# Substitutions in a minibinder against bacterial tRNA-specific adenosine deaminase

The target was a bacterial tRNA-specific adenosine deaminase.

Target sequence: MKFALHLAKKSYRRGEIPVGAVVVLHGKVVGYGYNLKETLNDATEHAELRALKMAAKTLGTYHLEGTKMYTTLEPCAMCAGAMILFRIDKLIIGAKSPRMGAAGSNLNILDREGFNHKVKVEYSIYGDECSKLISKFFKNVRRNKNL

Starting binder sequence: EVTFEDLFDAVEDKDVDKIEEAFEEYFTEYIEEFKDYGVSAKVILEILKQFLDAFLDYVEDEGEDEDYDEEYTEEAQELIEKLKEKLKELVESQ

Folding the sequences together gives this model.
Amino acid sequence: MKFALHLAKKSYRRGEIPVGAVVVLHGKVVGYGYNLKETLNDATEHAELRALKMAAKTLGTYHLEGTKMYTTLEPCAMCAGAMILFRIDKLIIGAKSPRMGAAGSNLNILDREGFNHKVKVEYSIYGDECSKLISKFFKNVRRNKNL
Amino acid sequence: EVTFEDLFDAVEDKDVDKIEEAFEEYFTEYIEEFKDYGVSAKVILEILKQFLDAFLDYVEDEGEDEDYDEEYTEEAQELIEKLKEKLKELVESQ
Repeated sequence: MKFALHLAKKSYRRGEIPVGAVVVLHGKVVGYGYNLKETLNDATEHAELRALKMAAKTLGTYHLEGTKMYTTLEPCAMCAGAMILFRIDKLIIGAKSPRMGAAGSNLNILDREGFNHKVKVEYSIYGDECSKLISKFFKNVRRNKNL
Repeated sequence: EVTFEDLFDAVEDKDVDKIEEAFEEYFTEYIEEFKDYGVSAKVILEILKQFLDAFLDYVEDEGEDEDYDEEYTEEAQELIEKLKEKLKELVESQ
């Protein structure tokens, strides 16, 4: 989670929602990313999707069985669906996302019956640090909007 | 067996020699395993170079916060360049 949190801080410095994600296979990093939605003017440039695409490019396949993802924020529906399509084994989450979270908060795509793949979900001991960074970002956005 | 978590945990000790040793083992294991997966040497070199750059950025950020240590940060910068050269040699020897 330390690396994912570092990546989230890079997003924060760019004025992005501070999300970082790391994909590992057998303890080795095969993909990582941080949120660049505003920077790249592309609503799909989420940390999780960027990390999954990088991992697939590294391994030469979109079959990512055996991999784990560390992400600092609960994935949205798009990224949760992507995890199923890429067939990752496990997701480790830092902070919950009450409004957009698709791994248990708003809805749970990863635990739905009928999909042909299931992702195990865990929460990190670094969850409070991830939550503080998210909260700090949205406080600054509200302040700038009022000013 | 060295995981990426072991590499980031090693930064807390601020021991450049231990970090170097851990990275050398990490590279060796990475090359052996992912070569067997059919990953090309070029791809392995690229991902590990990107990872080294990200690791240096992590070390520099930790050095600029509350526990800044200019000497350690400079040693870490030199280590990362050294490791990039070693990585290139390891990949080419395969």

All structures and binding outcomes described here were computed rather than measured.

## 1. Tyrosine 30 to histidine

Changing the binder's tyrosine 30 to histidine was predicted to weaken binding greatly. In helix 2, Tyr30 had rested against target Lys28 and hydrogen-bonded to the backbone of target Val29. The variant could not be placed reliably, perhaps because the shorter histidine could not reach that backbone. The starting design remained the current lead.

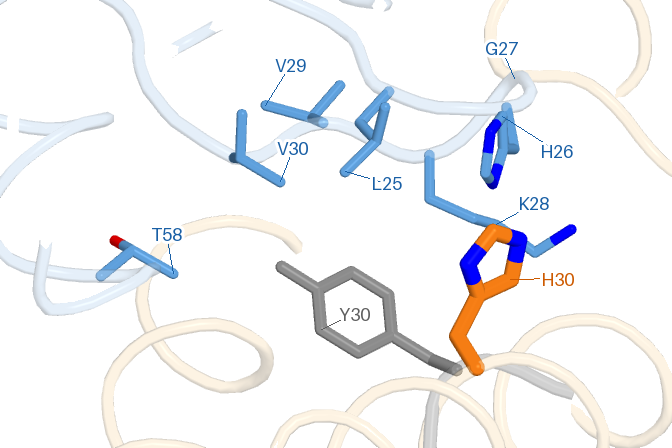
Tyrosine 30 (gray) to histidine (orange), overlaid on the earlier pose, with target residues including Lys28 and Val29 in blue. Only one of the repeated predictions is pictured each time, with dashes for its possible hydrogen bonds; only those that persist from model to model count as bonds in the text.

## 2. Phenylalanine 8 to valine

In helix 1, phenylalanine 8 to valine was predicted to be deleterious. The ring had lain against target Phe3, whereas valine only grazed target Lys2. Despite some new contacts elsewhere, binder Phe4 lost target Val24 and Tyr70, and binder Asp9 lost its salt bridge. Valine was probably too small, and Phe8 stayed.

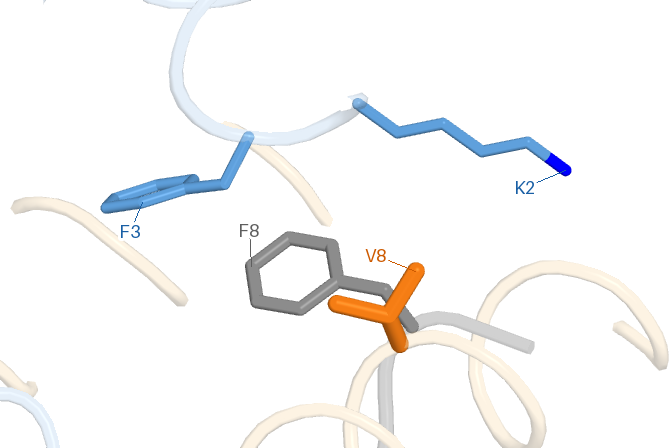
Phenylalanine 8 to valine, beside target Lys2 and Phe3.

## 3. Valine 43 to leucine

With valine 43 changed to leucine in helix 3, the design was predicted to bind more weakly. Packing against target Thr58 gave way to a glancing contact with target Lys57, and binder Asp9 again lost its salt bridge. The longer side chain may have fitted poorly, and it was dropped.

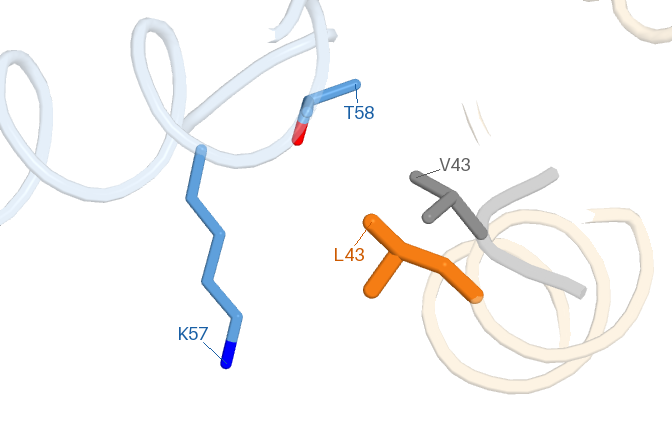
Valine 43 to leucine, near target Lys57 and Thr58.

## 4. Glutamine 50 to arginine

Glutamine 50 to arginine, also in helix 3, was predicted to be neutral. The backbone hydrogen bond to target Tyr32 persisted, as might be expected when only a side chain changes. Arginine added packing against target Met54, and binder Phe4 reached target Phe3, without evident benefit. Gln50 was retained.

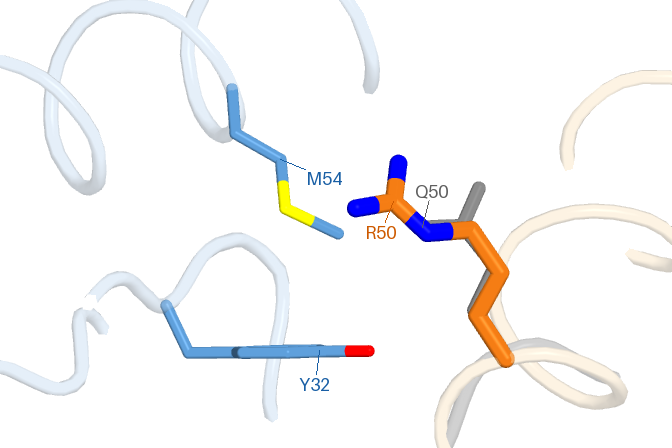
Glutamine 50 to arginine, with target Tyr32 and Met54.

## 5. Phenylalanine 4 to aspartate and tyrosine 58 to lysine

This trial combined phenylalanine 4 to aspartate with tyrosine 58 to lysine, and the predicted effect was negative. In helix 1, Asp4 still met target Val29 but lost target Val24, Tyr70 and Gly27. In helix 3, Lys58 kept contact with target His6, although binder Asp57 lost it. A charge may have suited the hydrophobic patch around position 4 poorly, but neither substitution was tested alone. Both were discarded.

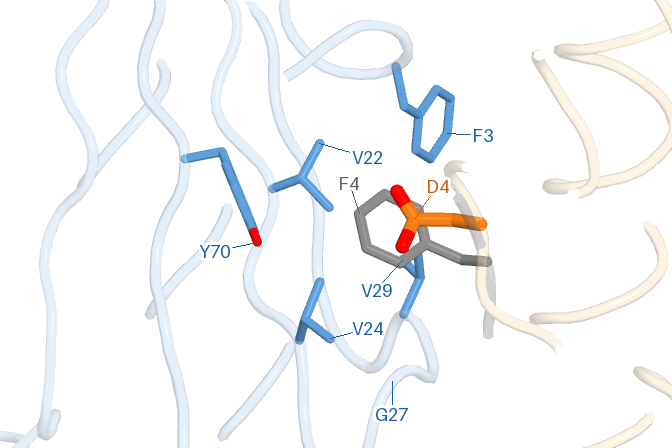
Phenylalanine 4 to aspartate, among target Val24, Gly27, Val29 and Tyr70.

## 6. Aspartate 9 to lysine

Switching aspartate 9 to lysine in helix 1 was predicted to weaken binding. Asp9 had formed a salt bridge with target Lys2, while lysine found no lasting partner. Replacing an attraction with like charges probably explained the result, and Asp9 stayed.

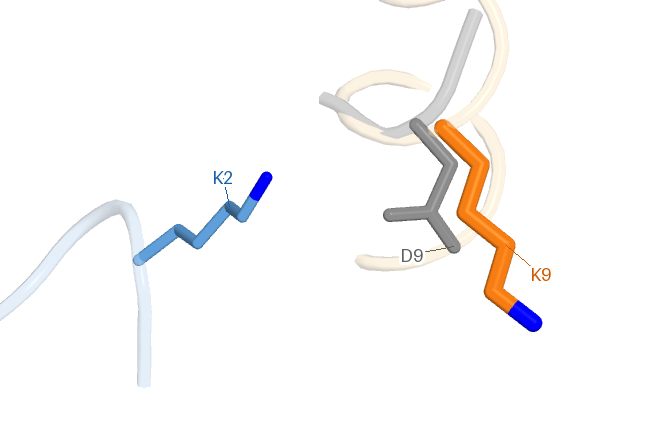
Aspartate 9 to lysine, near target Lys2.

## 7. Aspartate 57 to alanine

Aspartate 57 to alanine was predicted to be strongly deleterious. From helix 3, Asp57 had touched and hydrogen-bonded to target His6 and paired with target Lys10. A methyl group offers neither hydrogen bonds nor charge, which may explain why no dependable binding arrangement emerged. The current lead stood.

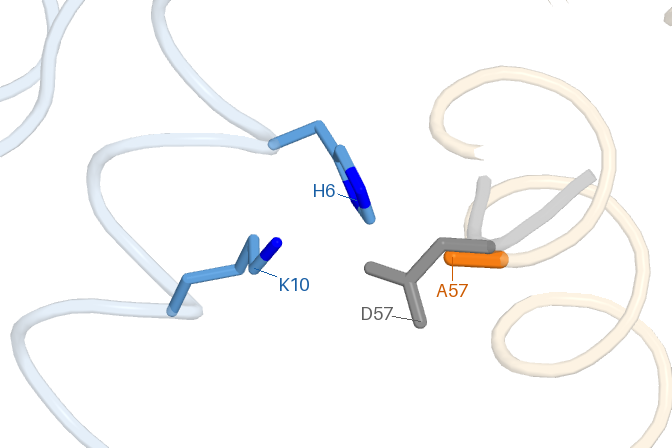
Aspartate 57 to alanine, with target His6 and Lys10.

## 8. Glutamate 12 to aspartate

Shortening glutamate 12 to aspartate in helix 1 was predicted to strengthen binding. Both acids formed a salt bridge with target Lys2, so the contacts did not explain the gain, though a shorter side chain may lose less freedom on pairing. The Asp12 variant became the current lead.

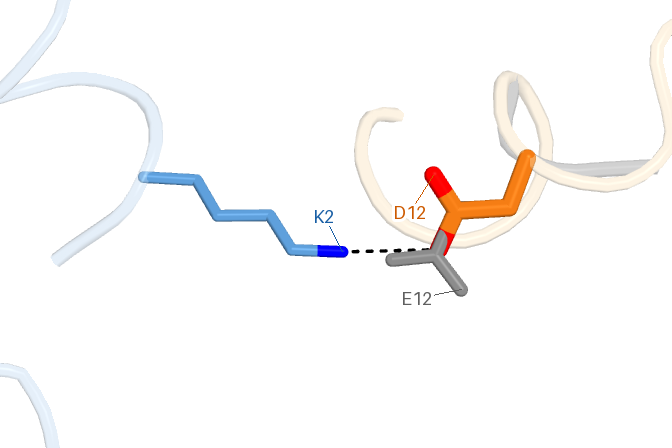
Glutamate 12 to aspartate, beside target Lys2.

## 9. Phenylalanine 4 to histidine

For phenylalanine 4 to histidine, the predicted effect was positive. His4 lost contact with target Phe3 but preserved the packing against target Val24, Val29 and Tyr70 and the backbone hydrogen bond to target Gly27. Unlike aspartate, histidine has a flat ring, which probably maintained this fit, although no new contact accounted for the improvement. His4 joined Asp12 in the current lead.

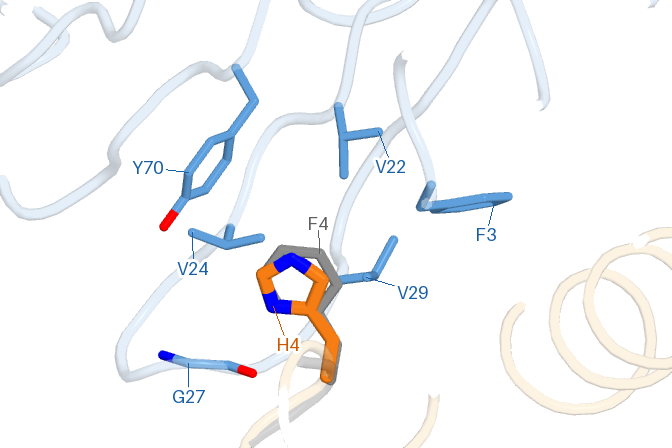
Phenylalanine 4 to histidine, among target Phe3, Val24, Gly27, Val29 and Tyr70.

## 10. Glutamate 5 to arginine

After glutamate 5 was changed to arginine in helix 1, the design was predicted to bind far more weakly. Glu5 had only brushed target Tyr70. Arginine hydrogen-bonded to it, but binder Phe8 lost its packing against target Lys2. These small shifts hardly explained so large a loss, and the charge reversal may have contributed. Glu5 was kept.

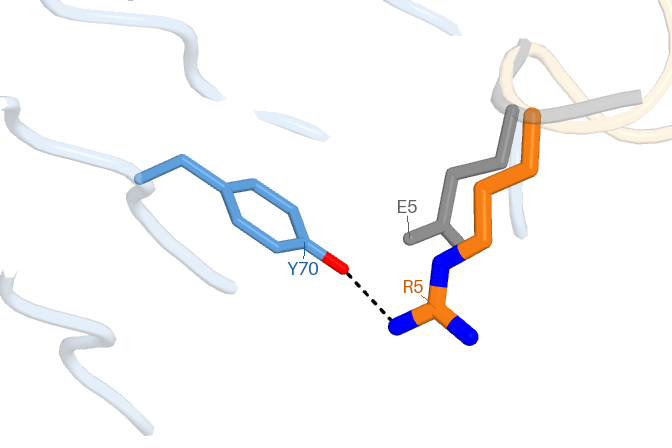
Glutamate 5 to arginine, near target Tyr70.

## 11. Tyrosine 37 to phenylalanine

In helix 2, tyrosine 37 to phenylalanine was predicted to leave binding essentially unchanged. Either ring sat against target Leu25 and Leu59, suggesting that the hydroxyl added little on this hydrophobic surface. The current lead retained Tyr37.

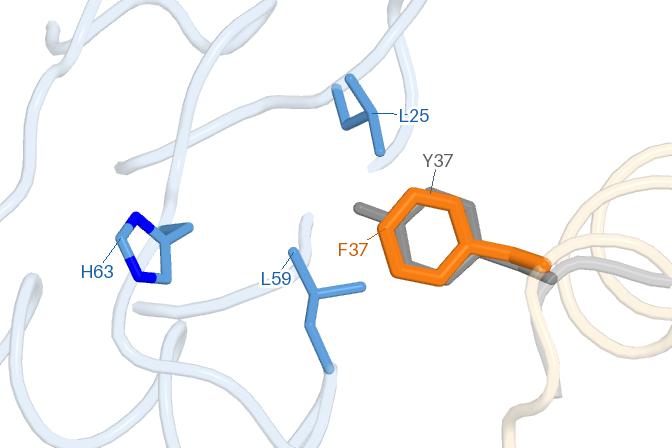
Tyrosine 37 to phenylalanine, with target Leu25, Leu59 and His63.

## 12. Valine 2 to aspartate and phenylalanine 8 to lysine

Together, valine 2 to aspartate and phenylalanine 8 to lysine were predicted to weaken binding severely. In the binder's opening loop, Val2 had made a backbone hydrogen bond to target Lys28, while Phe8 had covered target Lys2 and Phe3. The variant's placement was uncertain. Losing the ring was a plausible cause, given trial 2, but the two effects could not be separated. Neither substitution was kept.

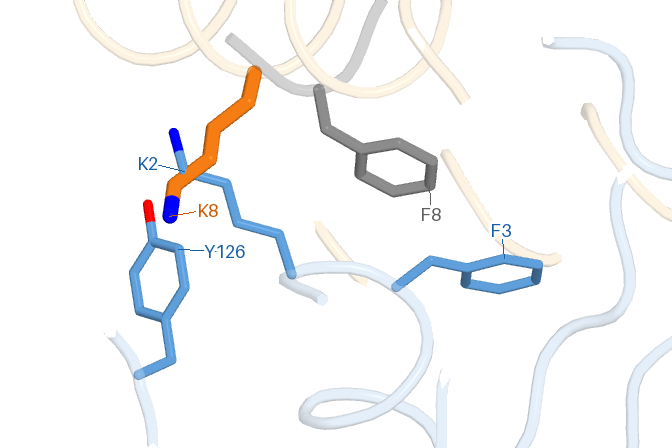
Phenylalanine 8 to lysine, overlaid on the earlier pose near target Lys2, Phe3 and Tyr126.

## 13. Glutamate 5 to threonine and valine 43 to glycine

The predicted effect of glutamate 5 to threonine plus valine 43 to glycine was strongly negative. Neither new residue held a stable contact, so position 43 no longer met target Thr58. Binder Ile47 also lost target Val30. Glycine may have loosened helix 3, but position 5 had been sensitive too, so either could have contributed. Both were dropped.

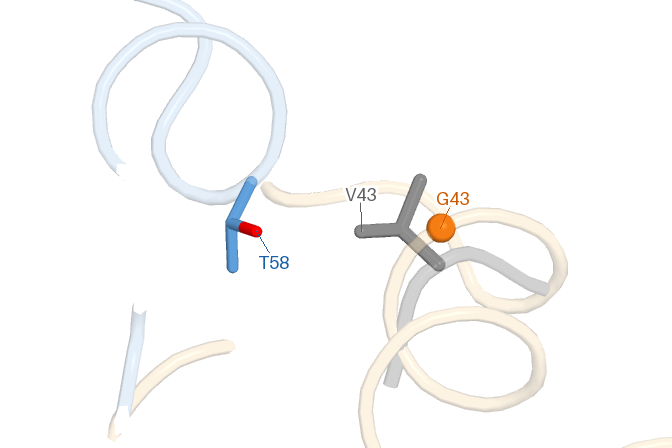
Valine 43 to glycine, beside target Thr58.

## 14. Aspartate 61 to glutamate

Lengthening aspartate 61 to glutamate in helix 3 was predicted to be neutral. Both acids touched target His6 and formed a salt bridge with target Arg13. Glutamate added a hydrogen bond to that histidine, perhaps worth little in competition with water. Asp61 stayed.

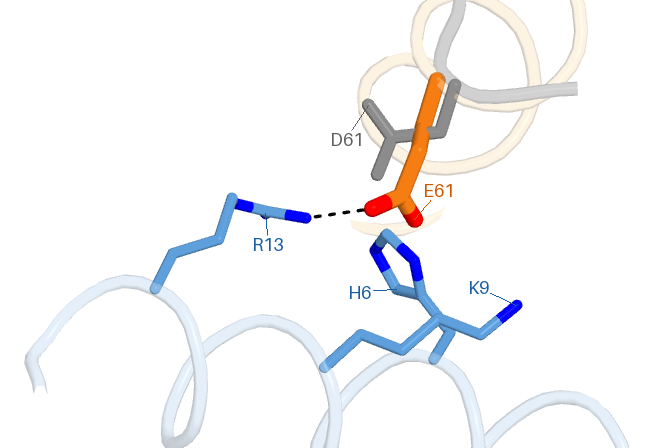
Aspartate 61 to glutamate, with target His6, Lys9 and Arg13.

## 15. Alanine 54 to glutamate and glutamate 81 to leucine

Alanine 54 to glutamate, paired with glutamate 81 to leucine, was predicted to be beneficial. In helix 3, Ala54 had touched only target Phe3. Glu54 also reached target Tyr32, hydrogen-bonded to target His6 and formed a salt bridge with target Lys10, while binder Asp57 and Asp61 released that histidine. Position 81, in helix 4, had no persistent target contact before or after. The new contacts offered one explanation, but Leu81 might have stabilized the fold, and neither was tested alone. Both entered the current lead.

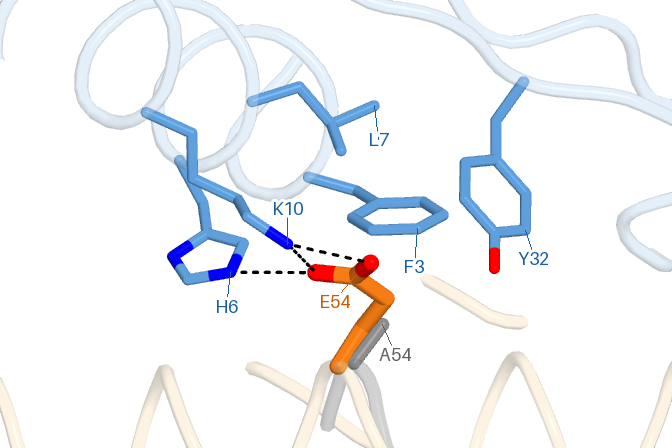
Alanine 54 to glutamate, among target Phe3, His6, Lys10 and Tyr32.

## 16. Aspartate 57 to glutamate

Aspartate 57 to glutamate was predicted to make little difference to binding. The salt bridge to target Lys10 survived, although binder Tyr37 lost target Leu25. Alongside the alanine result in the starting design, this suggested that the acid mattered more than its exact reach. Asp57 was retained.

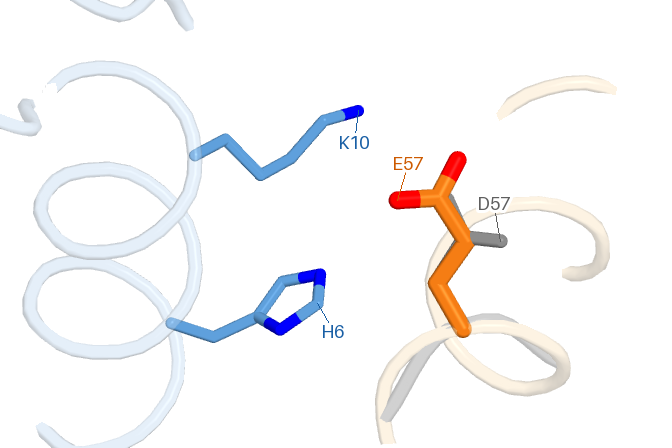
Aspartate 57 to glutamate, near target His6 and Lys10.

## The final design and what the target wants

The best design came from trial 15 and was predicted to bind far more tightly than the start. It carried phenylalanine 4 to histidine, glutamate 12 to aspartate, alanine 54 to glutamate and glutamate 81 to leucine.

Final binder sequence: EVTHEDLFDAVDDKDVDKIEEAFEEYFTEYIEEFKDYGVSAKVILEILKQFLDEFLDYVEDEGEDEDYDEEYTEEAQELILKLKEKLKELVESQ

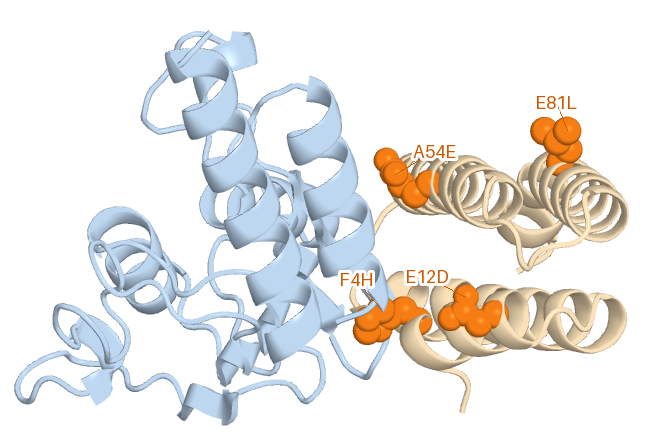
The final complex, with the target pale blue, the binder pale orange and the substituted side chains as orange spheres.

The predictions favored acids facing the target's basic first helix. Binder Asp9 and Asp12 paired with target Lys2, binder Glu54 and Asp57 with target Lys10, and binder Asp61 with target Arg13. Aspartate was preferred at position 12, while either acid served at 57 and 61.

They also favored rings at binder His4, Phe8 and Tyr30, against the target's strands and its Phe3, and a compact valine at 43. Either tyrosine or phenylalanine suited position 37. Binder Tyr26, Phe34, Ile47 and Phe51 supplied further packing but were never varied.

The predictions argued against positive charges at binder positions 5 and 9, smaller side chains at 8 and 30, leucine at 43 and removal of the acid at 57. An extra contact alone was no assurance of tighter predicted binding.